Antibody Fv substitutions against competence protein ComFB

Target, ComFB from Oscillospiraceae: MAMKYQNIMEDFVTMKLDEVIDDLNCCKCDQCRRDIISYALNRLAPKYVSTDTGRALAKVGLMSSQAEIDVLTAIYEGAEVVRKHPRHPVPKK

Starting Fv: VH: QVQLQQSGAELVRPGTSVKVSCKASGYAARSRNAQWIKQRPGQGLEWIGVIYSLLDVIDYNANFKGKATLTADKSSSIVYMQLSSLTSDDSAVYFCARQIFSILYLKDYWGQGTTLTVSS VL: DVVMTQTPLSLPVSLGDQASISCSSSQSLLNSNGNTQLHWYLQKPGQSPKLLIYKVSNRASGVPDRFSGSGSGTYFTLKISRVEAEDLGVYFCSQSLNPRLTFGGGTKLEIK

Computed backbone of the complex, before any changes:
């Protein structure tokens, strides 16, 4: 329950990726999923919070249309990187 | 072609509880998000609540607080709705759905429905 | 909660007729990103609802162009330019302005 610090973008990016991942033209294995998330997080401003109240307020802020666009843009860019530069042999999928 | 597969029909006695499952196909199952909707025979659609498991967000229609409990199994990627203290008013078809009307994409998936019959 | 009011409750038609269904909301369905969150569903007996029109006027994948949606603010209309047998069923409007979804009461489209 109590946490020291959390970058709430981690959960939000993960949720948004999982909403669209079946439509992406790239490998969808766990490693490639982590690579997309990592790519996206490195292109987005972090949103660290240290309280349960701050966490709830920050999540409300992430529901804005501009925040969603920024996150999805970063996800799509990460998916393209993974498609072009896989870290492992690409499975049939 | 994400599909939502719900558990089968239930015939139960008043005063008991039931747990309906909803499993998404594909990689989308990882998000463990769902909306739940009730439809009584000959009536319209009534929103029960929503779970966004990765965000630890659950919200209920006031009419279903204390009646419905939404949970998600992180190990199996299944979401659940439990209905407690069942009465004949709970007899209905229950749908899980995943509805996302984003600025950049659209997802609208519905489970096949689970018929619950509470017999006196 | 946003109240959705749908008329008529029943709409008997002959095949080939034009059909029109109205929906109103207790508040504007325009969200902060400029999208109006009004959608239309068709439910056939024994089936789950199927999305026809999203965000007022956009046809979902596979929906014939005889279906059209219009409206703004709090008043919306679904039109079917030439009713076919496969169009029969119950139509619902819905709003998704926030996750607390609400639905119109439904319109049963049926043969005279």
């Amino acid at each position: 329950m109590a946490m020291k610090y959390q970058n709430i973008m981690e959960d939000f990016v993960t949720m948004k990726l999982d909403e669209v991942i079946d439509d992406l033209n790239c490998c969808k294995c766990d490693q490639c999923r982590r690579d997309i998330i990592s790519y996206a997080l490195n292109r987005l401003a972090p949103k660290y919070v240290s309280t349960d109240t701050g966490r709830a307020l920050a999540k409300v802020g992430l529901m804005s249309s501009q925040a969603e666009i920024d996150v999805l843009t970063a996800i799509y860019e990460g998916a393209e990187v993974v498609r072009k530069h896989p870290r492992h042999p690409v499975p049939k999928k | 072609q994400v599909q939502l597969q719900q558990s089968g029909a239930e015939l139960v006695r008043p005063g008991t509880s039931v747990k309906v499952s909803c499993k998404a196909s594909g990689y989308a199952a990882r998000s463990r998000n769902a909306q739940w909707i009730k439809q009584r025979p000959g009536q319209g659609l009534e929103w029960i609540g929503v779970i966004y498991s990765l965000l630890d967000v659950i919200d209920y229609n006031a009419n279903f607080k204390g009646k419905a409990t939404l949970t998600a199994d992180k190990s199996s990627s299944i979401v659940y709705m439990q209905l407690s203290s069942l009465t004949s008013d709970d007899s209905a078809v229950y749908f899980c759905a995943r509805q996302i009307f984003s600025i950049l994409y659209l997802k609208d998936y519905w489970g096949q429905g689970t018929t619950l019959t509470v017999s006196s | 909660d946003v109240v959705m009011t749908q008329t008529p409750l029943s709409l008997p038609v002959s095949l080939g007729d034009q059909a029109s269904i109205s929906c109103s909301s207790s508040q504007s369905l325009l969200n902060s990103n400029g999208n109006t969150q009004l959608h239309w569903y068709l439910q056939k007996p024994g089936q789950s609802p199927k999305l026809l029109i999203y965000k007022v006027s956009n046809r979902a994948s596979g929906v014939p162009d005889r279906f059209s949606g219009s409206g703004s603010g709090t008043y919306f209309t679904l039109k079917i330019s030439r009713v076919e047998a496969e169009d029969l069923g119950v139509y619902f409007c819905s709003q998704s302005l926030n996750p607390r979804l609400t639905f119109g009461g439904g319109t049963k489209l049926e043969i005279k």

The site was mostly helical, with hydrophobic target residues (Phe12, Met15, Val20, Val60, Met63, Ile69, Leu72) beside an acidic stretch (Asp18, Glu19, Asp22, Asp23). Numbering is sequential along each chain and follows no antibody scheme. Nothing was measured experimentally; all structures and binding effects were computational predictions.

1. Relative to the starting design, the first incumbent, heavy-chain N33I with Y105I was predicted to bind worse. In CDR-H3, Tyr105 had hydrogen-bonded to target Glu19 and lain against Val20 and Leu72, while heavy-chain Asn33 had only grazed target Met15 and Glu19. The variant could not be placed reliably, and neither substitution could be singled out.

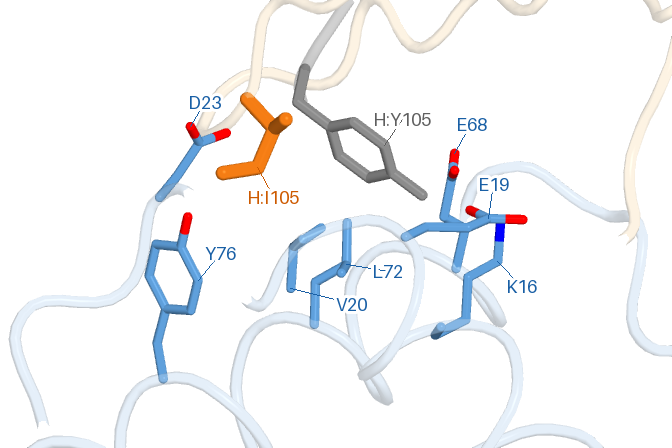
Heavy-chain Y105I near target Glu19, Val20 and Leu72, with the old side chain gray, the new one orange and target residues blue. Throughout, dashed lines are the polar contacts of just the one model drawn; only those that persist from model to model count as bonds in the text.

2. With heavy-chain L55V introduced, the prediction was looser binding. Leu55, in CDR-H2, had nestled among target Asp11, Phe12, Met15 and Lys59, with a backbone hydrogen bond to Lys59. No dependable structure emerged for the variant, but valine, shorter and branched closer to the backbone, may have filled this space less well.

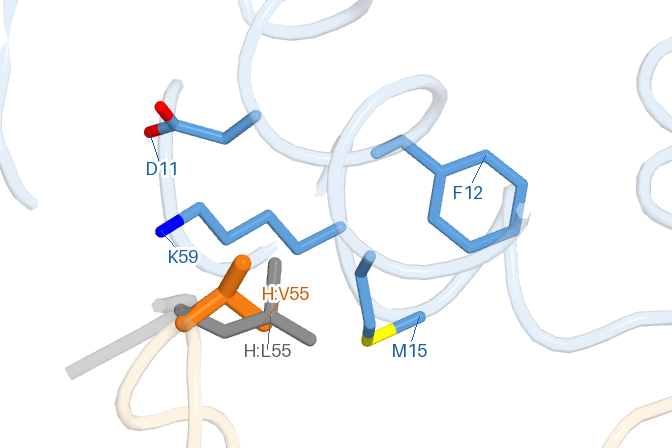
Heavy-chain L55V among target Asp11, Phe12, Met15 and Lys59.

3. Introducing heavy-chain Y52L and L55I left predicted affinity about the same, and the incumbent stayed. Ile55 retained contact with target Asp11, Phe12 and Met15 and the backbone hydrogen bond to Lys59, though it no longer packed against that lysine. Heavy-chain Leu52 scarcely reached target Met15, where the tyrosine had rested. This thinner packing seemed tolerable here.

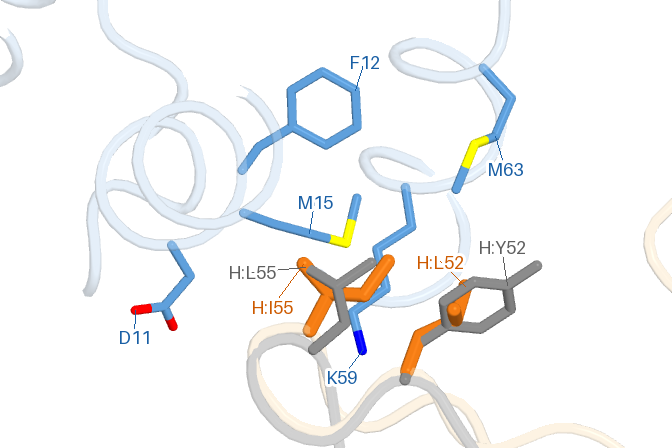
Heavy-chain Y52L and L55I with target Phe12, Met15 and Lys59.

4. Compared with the incumbent, heavy-chain D56N with Y105F was expected to bind worse. The pair removed the charge behind Asp56's salt bridge to target Arg55 and the hydroxyl of Tyr105, which had hydrogen-bonded to target Glu19. Either loss might have mattered, but the new pose was too uncertain to interpret.

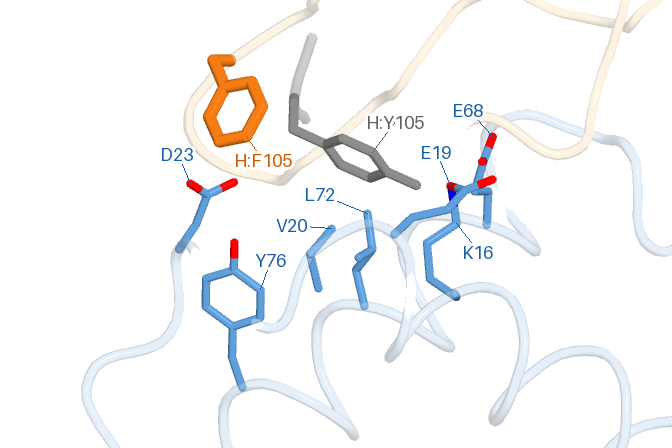
Heavy-chain Y105F beside target Glu19, Val20 and Leu72.

5. When light-chain N33Q was introduced, modelled binding held roughly steady. This CDR-L1 residue only brushed target Ser65, whether as asparagine or as glutamine. The longer amide apparently found nothing more to engage and was not retained.

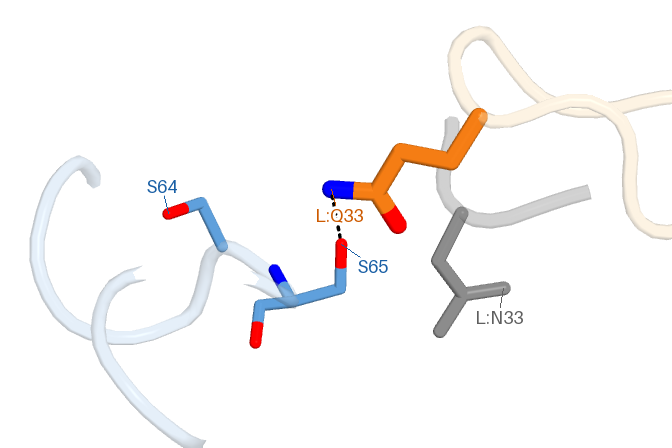
Light-chain N33Q beside target Ser64 and Ser65.

6. Introducing heavy-chain I103L and Y105F kept computed affinity about level, so the incumbent stood. Leu103 met target Ile69 as isoleucine had. Heavy-chain Phe105 still covered target Val20 and Leu72 but lacked the hydrogen bond to Glu19. That bond therefore looked dispensable, which cast suspicion on D56N in variant 4, although compensation by I103L remained possible.

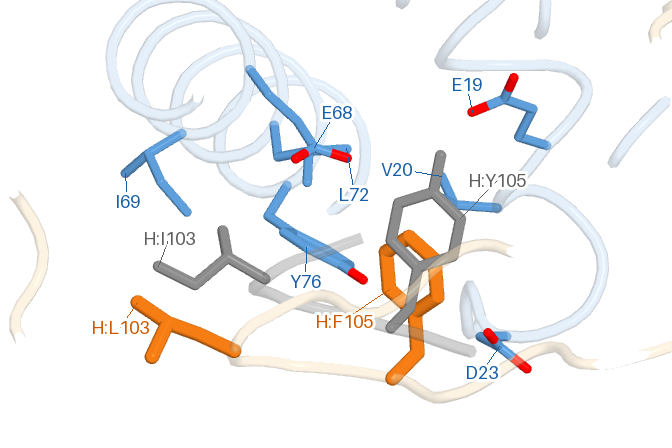
Heavy-chain I103L and Y105F with target Glu19, Val20, Ile69 and Leu72.

7. Relative to the incumbent, heavy-chain I103V with light-chain P99Y was predicted to bind better, and both were carried forward. Val103 preserved the contact with target Ile69. In CDR-L3, Pro99 had made no consistent contact, whereas Tyr99 reached target Val60. An aromatic ring on this hydrophobic surface was a plausible source of the gain, but neither substitution was tested alone.

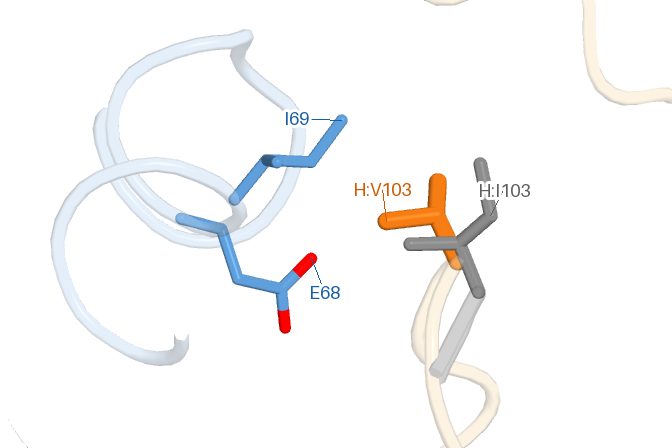
Heavy-chain I103V next to target Glu68 and Ile69.

8. With heavy-chain L55T and light-chain Y99R introduced, the prediction was much looser binding. Threonine put a short, polar side chain where leucine had met target Phe12 and Met15, and arginine put a charge where tyrosine had met target Val60. Both could have spoiled hydrophobic packing, though there was no trustworthy pose to show it.

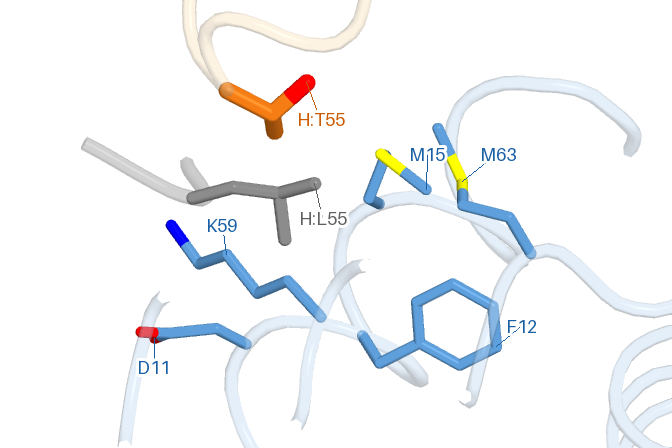
Heavy-chain L55T among target Asp11, Phe12, Met15 and Lys59.

9. Introducing heavy-chain L55G and Y105L sharply lowered predicted affinity. Glycine removed the side chain that had lain against target Phe12 and Met15. Heavy-chain Tyr105 had covered target Val20 and Leu72 and, in this incumbent, hydrogen-bonded to Lys16 and Glu19; leucine offered neither ring nor hydroxyl. The complex was unresolved, so weakened packing at these patches was only an inference.

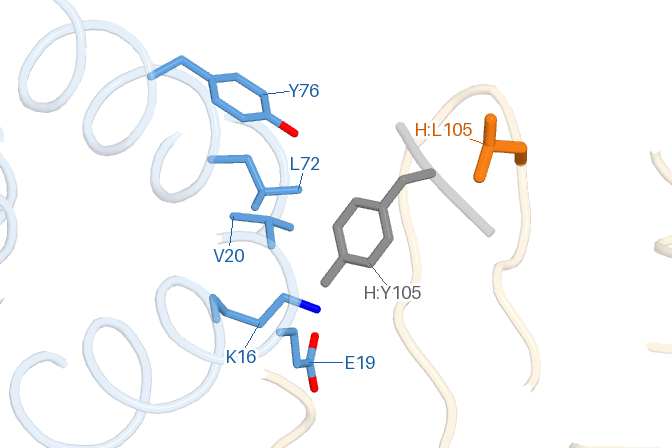
Heavy-chain Y105L, laid onto the earlier design's pose, with target Lys16, Glu19, Val20 and Leu72.

10. Against the incumbent, heavy-chain R30N with L55E was expected to bind far worse. In CDR-H1, Arg30 had formed a salt bridge with target Asp30 and contacted Asp18 and the like-charged Arg33. Asparagine gave up attraction and repulsion alike, while heavy-chain Glu55 brought an acid to a largely hydrophobic spot beside target Asp11. That mismatch was a likely cost, although the variant's placement remained uncertain.

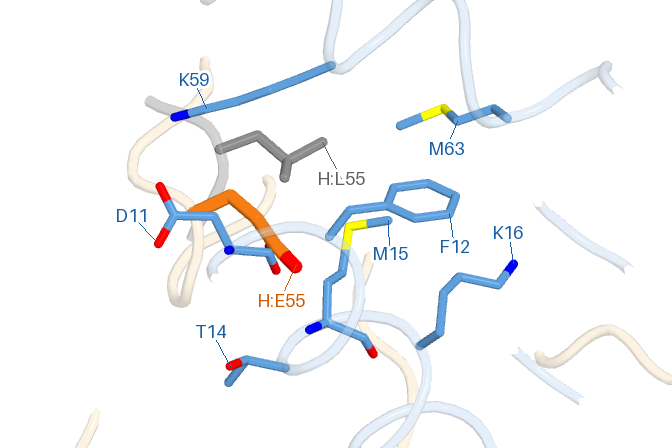
Heavy-chain L55E, overlaid on the earlier design's pose, with target Asp11, Phe12 and Met15.

11. When heavy-chain Y52L and Y105D were introduced, modelled binding became much looser. In the incumbent, Tyr52 had leaned on target Met63, and Tyr105 on target Val20 and Leu72. No reliable pose was obtained. Since Y52L had been tolerated in variant 3, albeit in another background, a short acidic side chain near target Glu19 was the stronger suspect.

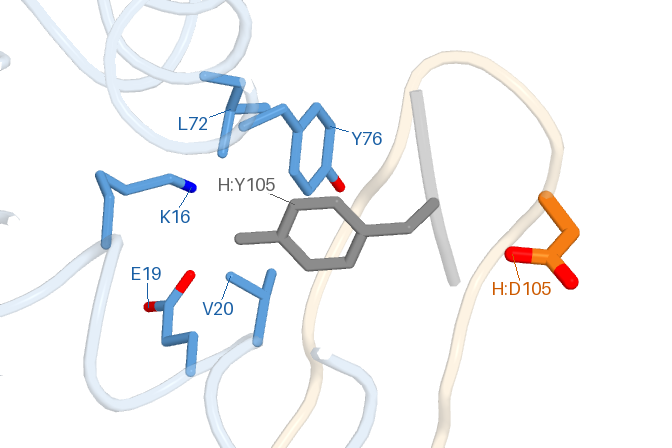
Heavy-chain Y105D, superposed on the earlier design's pose, with target Glu19, Val20 and Leu72.

12. Introducing heavy-chain Y27W and S102Q lowered computed affinity. Trp27 kept the tyrosine's contacts with target Ile21 and Lys28, but a backbone hydrogen bond to Asp22 gave way to simple packing. Heavy-chain Gln102 hydrogen-bonded to target Glu68 just as serine had. The bulkier ring may have displaced CDR-H1, though a cost from the glutamine could not be excluded.

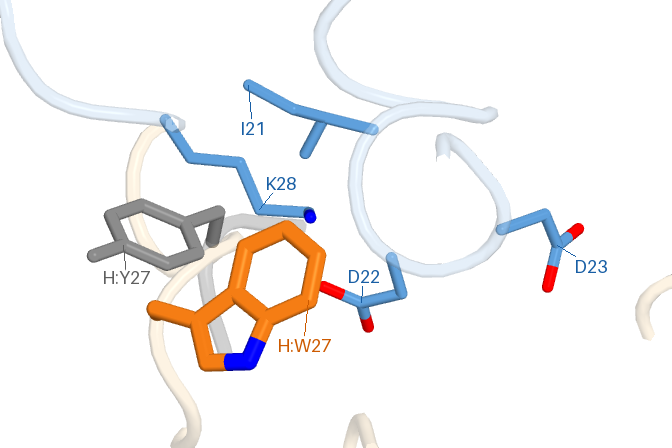
Heavy-chain Y27W beside target Ile21, Asp22 and Lys28.

13. Relative to the incumbent, heavy-chain L55I alone was predicted to bind worse. Isoleucine maintained the packing against target Asp11, Phe12, Met15 and Lys59 and restored a backbone hydrogen bond to Lys59 that this incumbent lacked. Heavy-chain Asn33 also gained a hydrogen bond to target Glu19, and heavy-chain Tyr52 a contact with target Met15. These contacts did not explain the decline.

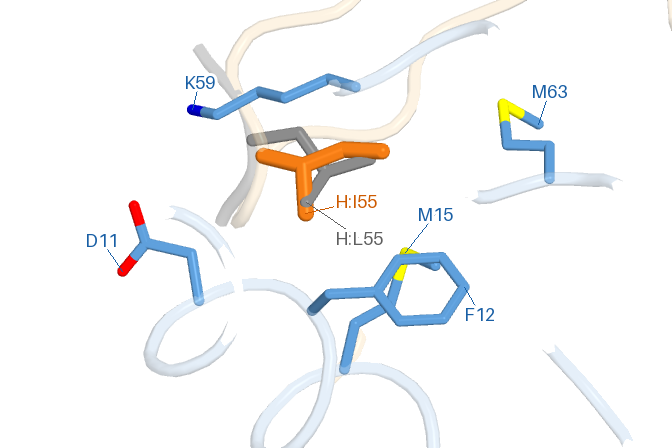
Heavy-chain L55I among target Asp11, Phe12, Met15 and Lys59.

14. With heavy-chain L54M and V57F introduced, the prediction was tighter binding, and this variant became the incumbent. Met54 stayed on target Thr14 and Met15. Heavy-chain Val57 had touched target Val60, whereas the phenylalanine spread across Lys59, Val60 and Met63, plausibly burying more nonpolar surface. The pose also shifted. Heavy-chain Asn33 gained a hydrogen bond to target Glu19, heavy-chain Tyr52 met target Met15, and heavy-chain Ser102 traded its hydrogen bond to target Glu68 for contact with Ile69. Heavy-chain Arg30 lost its salt bridge to target Asp30 and its packing against Arg33. The gain could not be assigned to either substitution alone.

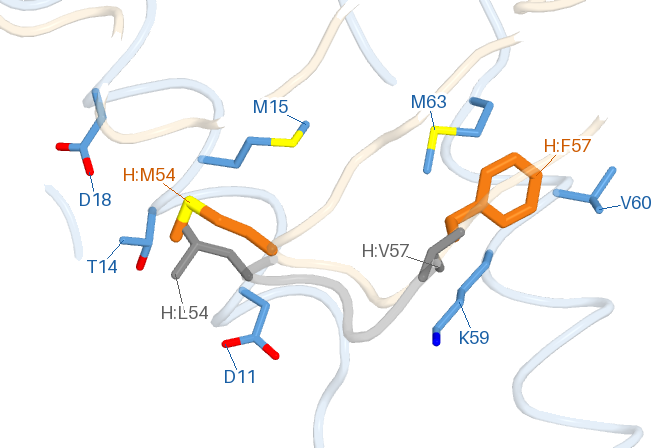
Heavy-chain L54M and V57F with target Thr14, Met15, Lys59, Val60 and Met63.

15. Introducing heavy-chain L55I and light-chain Q37W left predicted affinity about unchanged, and neither was kept. Ile55 lost the leucine's contact with target Met63, while light-chain Trp37 extended beyond target Ser65 to Gln66 and Ile69. CDR-H3 contacts were also reshuffled, with heavy-chain Ile100 taking over from Tyr105 on target Val20. Gains and losses may have cancelled.

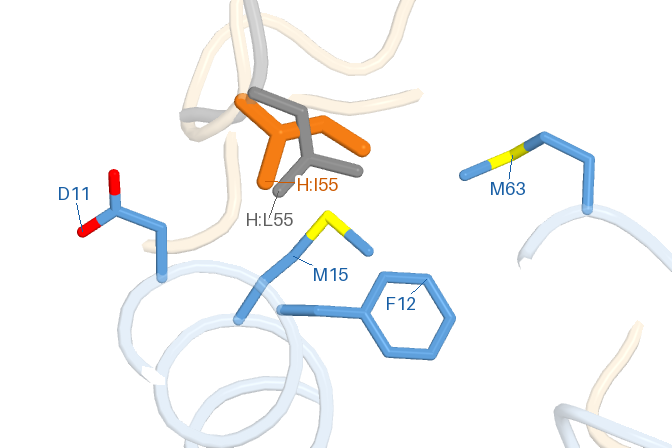
Heavy-chain L55I near target Asp11, Phe12, Met15 and Met63.

16. Compared with the incumbent, heavy-chain S31T was expected to bind better and was adopted. Serine had only skimmed target Met15, Asp18 and Glu19, whereas threonine settled against them, suggesting that its extra methyl group filled a gap. Heavy-chain Tyr105 exchanged contact with target Asp23 for Leu72. The gain came despite lost hydrogen bonds from heavy-chain Lys107 to the target Glu19 backbone and from light-chain Asn33 to target Gln66.

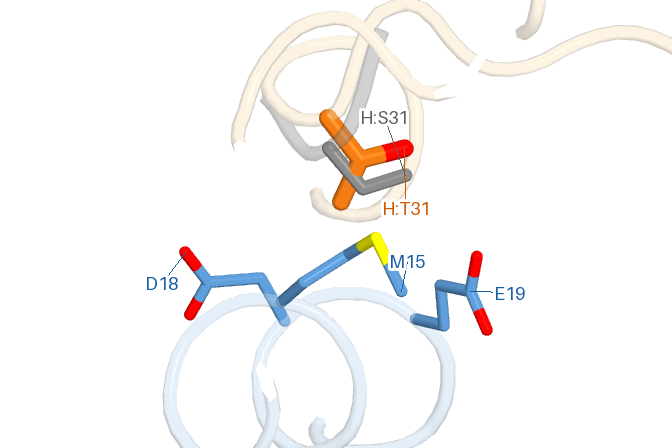
Heavy-chain S31T beside target Met15, Asp18 and Glu19.

17. When heavy-chain G26K and F57Q were introduced, modelled binding was far looser. Gly26 had made only marginal contact with target Asp22, while heavy-chain Phe57 had covered target Lys59, Val60 and Met63. The variant could not be positioned with confidence. A polar amide probably replaced the ring poorly, though losing glycine's flexibility might also have strained CDR-H1.

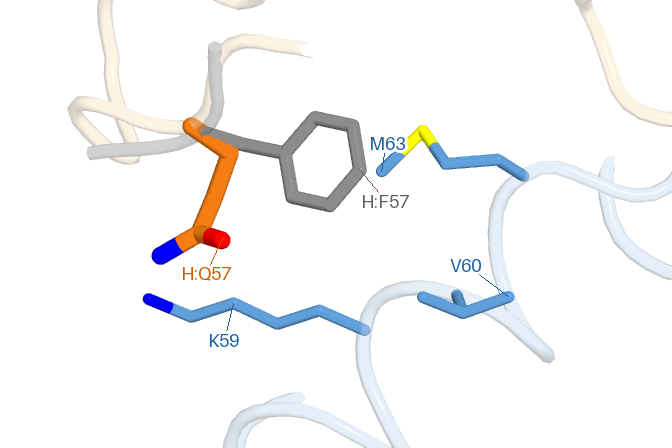
Heavy-chain F57Q, laid onto the earlier design's pose, with target Lys59, Val60 and Met63.

The best design overall was variant 16, carrying heavy-chain S31T, L54M, V57F and I103V and light-chain P99Y. It was predicted to bind far better than the start, with moderate confidence in the modelled interface.

Final Fv: VH: QVQLQQSGAELVRPGTSVKVSCKASGYAARTRNAQWIKQRPGQGLEWIGVIYSMLDFIDYNANFKGKATLTADKSSSIVYMQLSSLTSDDSAVYFCARQIFSVLYLKDYWGQGTTLTVSS VL: DVVMTQTPLSLPVSLGDQASISCSSSQSLLNSNGNTQLHWYLQKPGQSPKLLIYKVSNRASGVPDRFSGSGSGTYFTLKISRVEAEDLGVYFCSQSLNYRLTFGGGTKLEIK

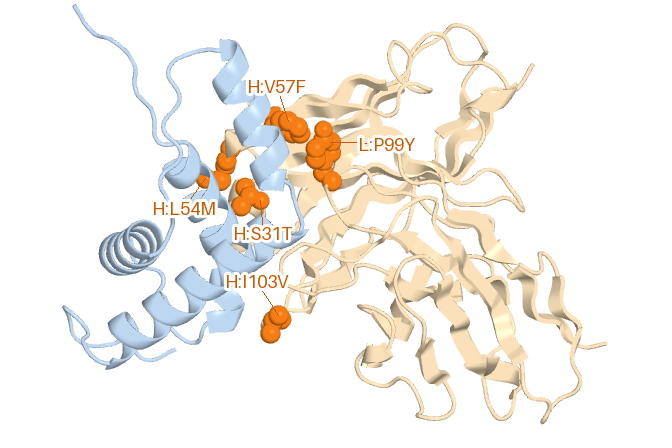
The whole final complex, with the target pale blue, the binder pale orange and side chains that differ from the start as orange spheres.

The predictions favored a binder that covered the target's Phe12, Met15, Val60 and Met63 with hydrophobic side chains. Leucine suited heavy-chain position 55 best: valine and isoleucine each did worse alone, although isoleucine was tolerated in pairs. Around it, the favored residues were heavy-chain Met54 with aromatic Phe57, and light-chain Tyr99, which arrived with heavy-chain Val103; each pair was supported only jointly. Heavy-chain Thr31, a small branched residue against target Met15, Asp18 and Glu19, gave the only gain traced to one substitution.

At heavy-chain position 105, an aromatic ring over target Val20 and Leu72 appeared to matter more than its hydroxyl. The target's acidic stretch was met by salt bridges from heavy-chain Arg30 and Lys107 and hydrogen bonds from heavy-chain Tyr27 and Asn33, while light-chain CDR-L1 amides lined target Ser65, Gln66 and Ile69.

The predictions argued against glycine, threonine or glutamate at heavy-chain position 55, and against giving up the rings at heavy-chain positions 57 and 105 or light-chain position 99. Enlarging heavy-chain Tyr27 or neutralizing heavy-chain Asp56 also looked unfavorable. All of these cautions rested on paired substitutions, so the cost of each one remained an inference.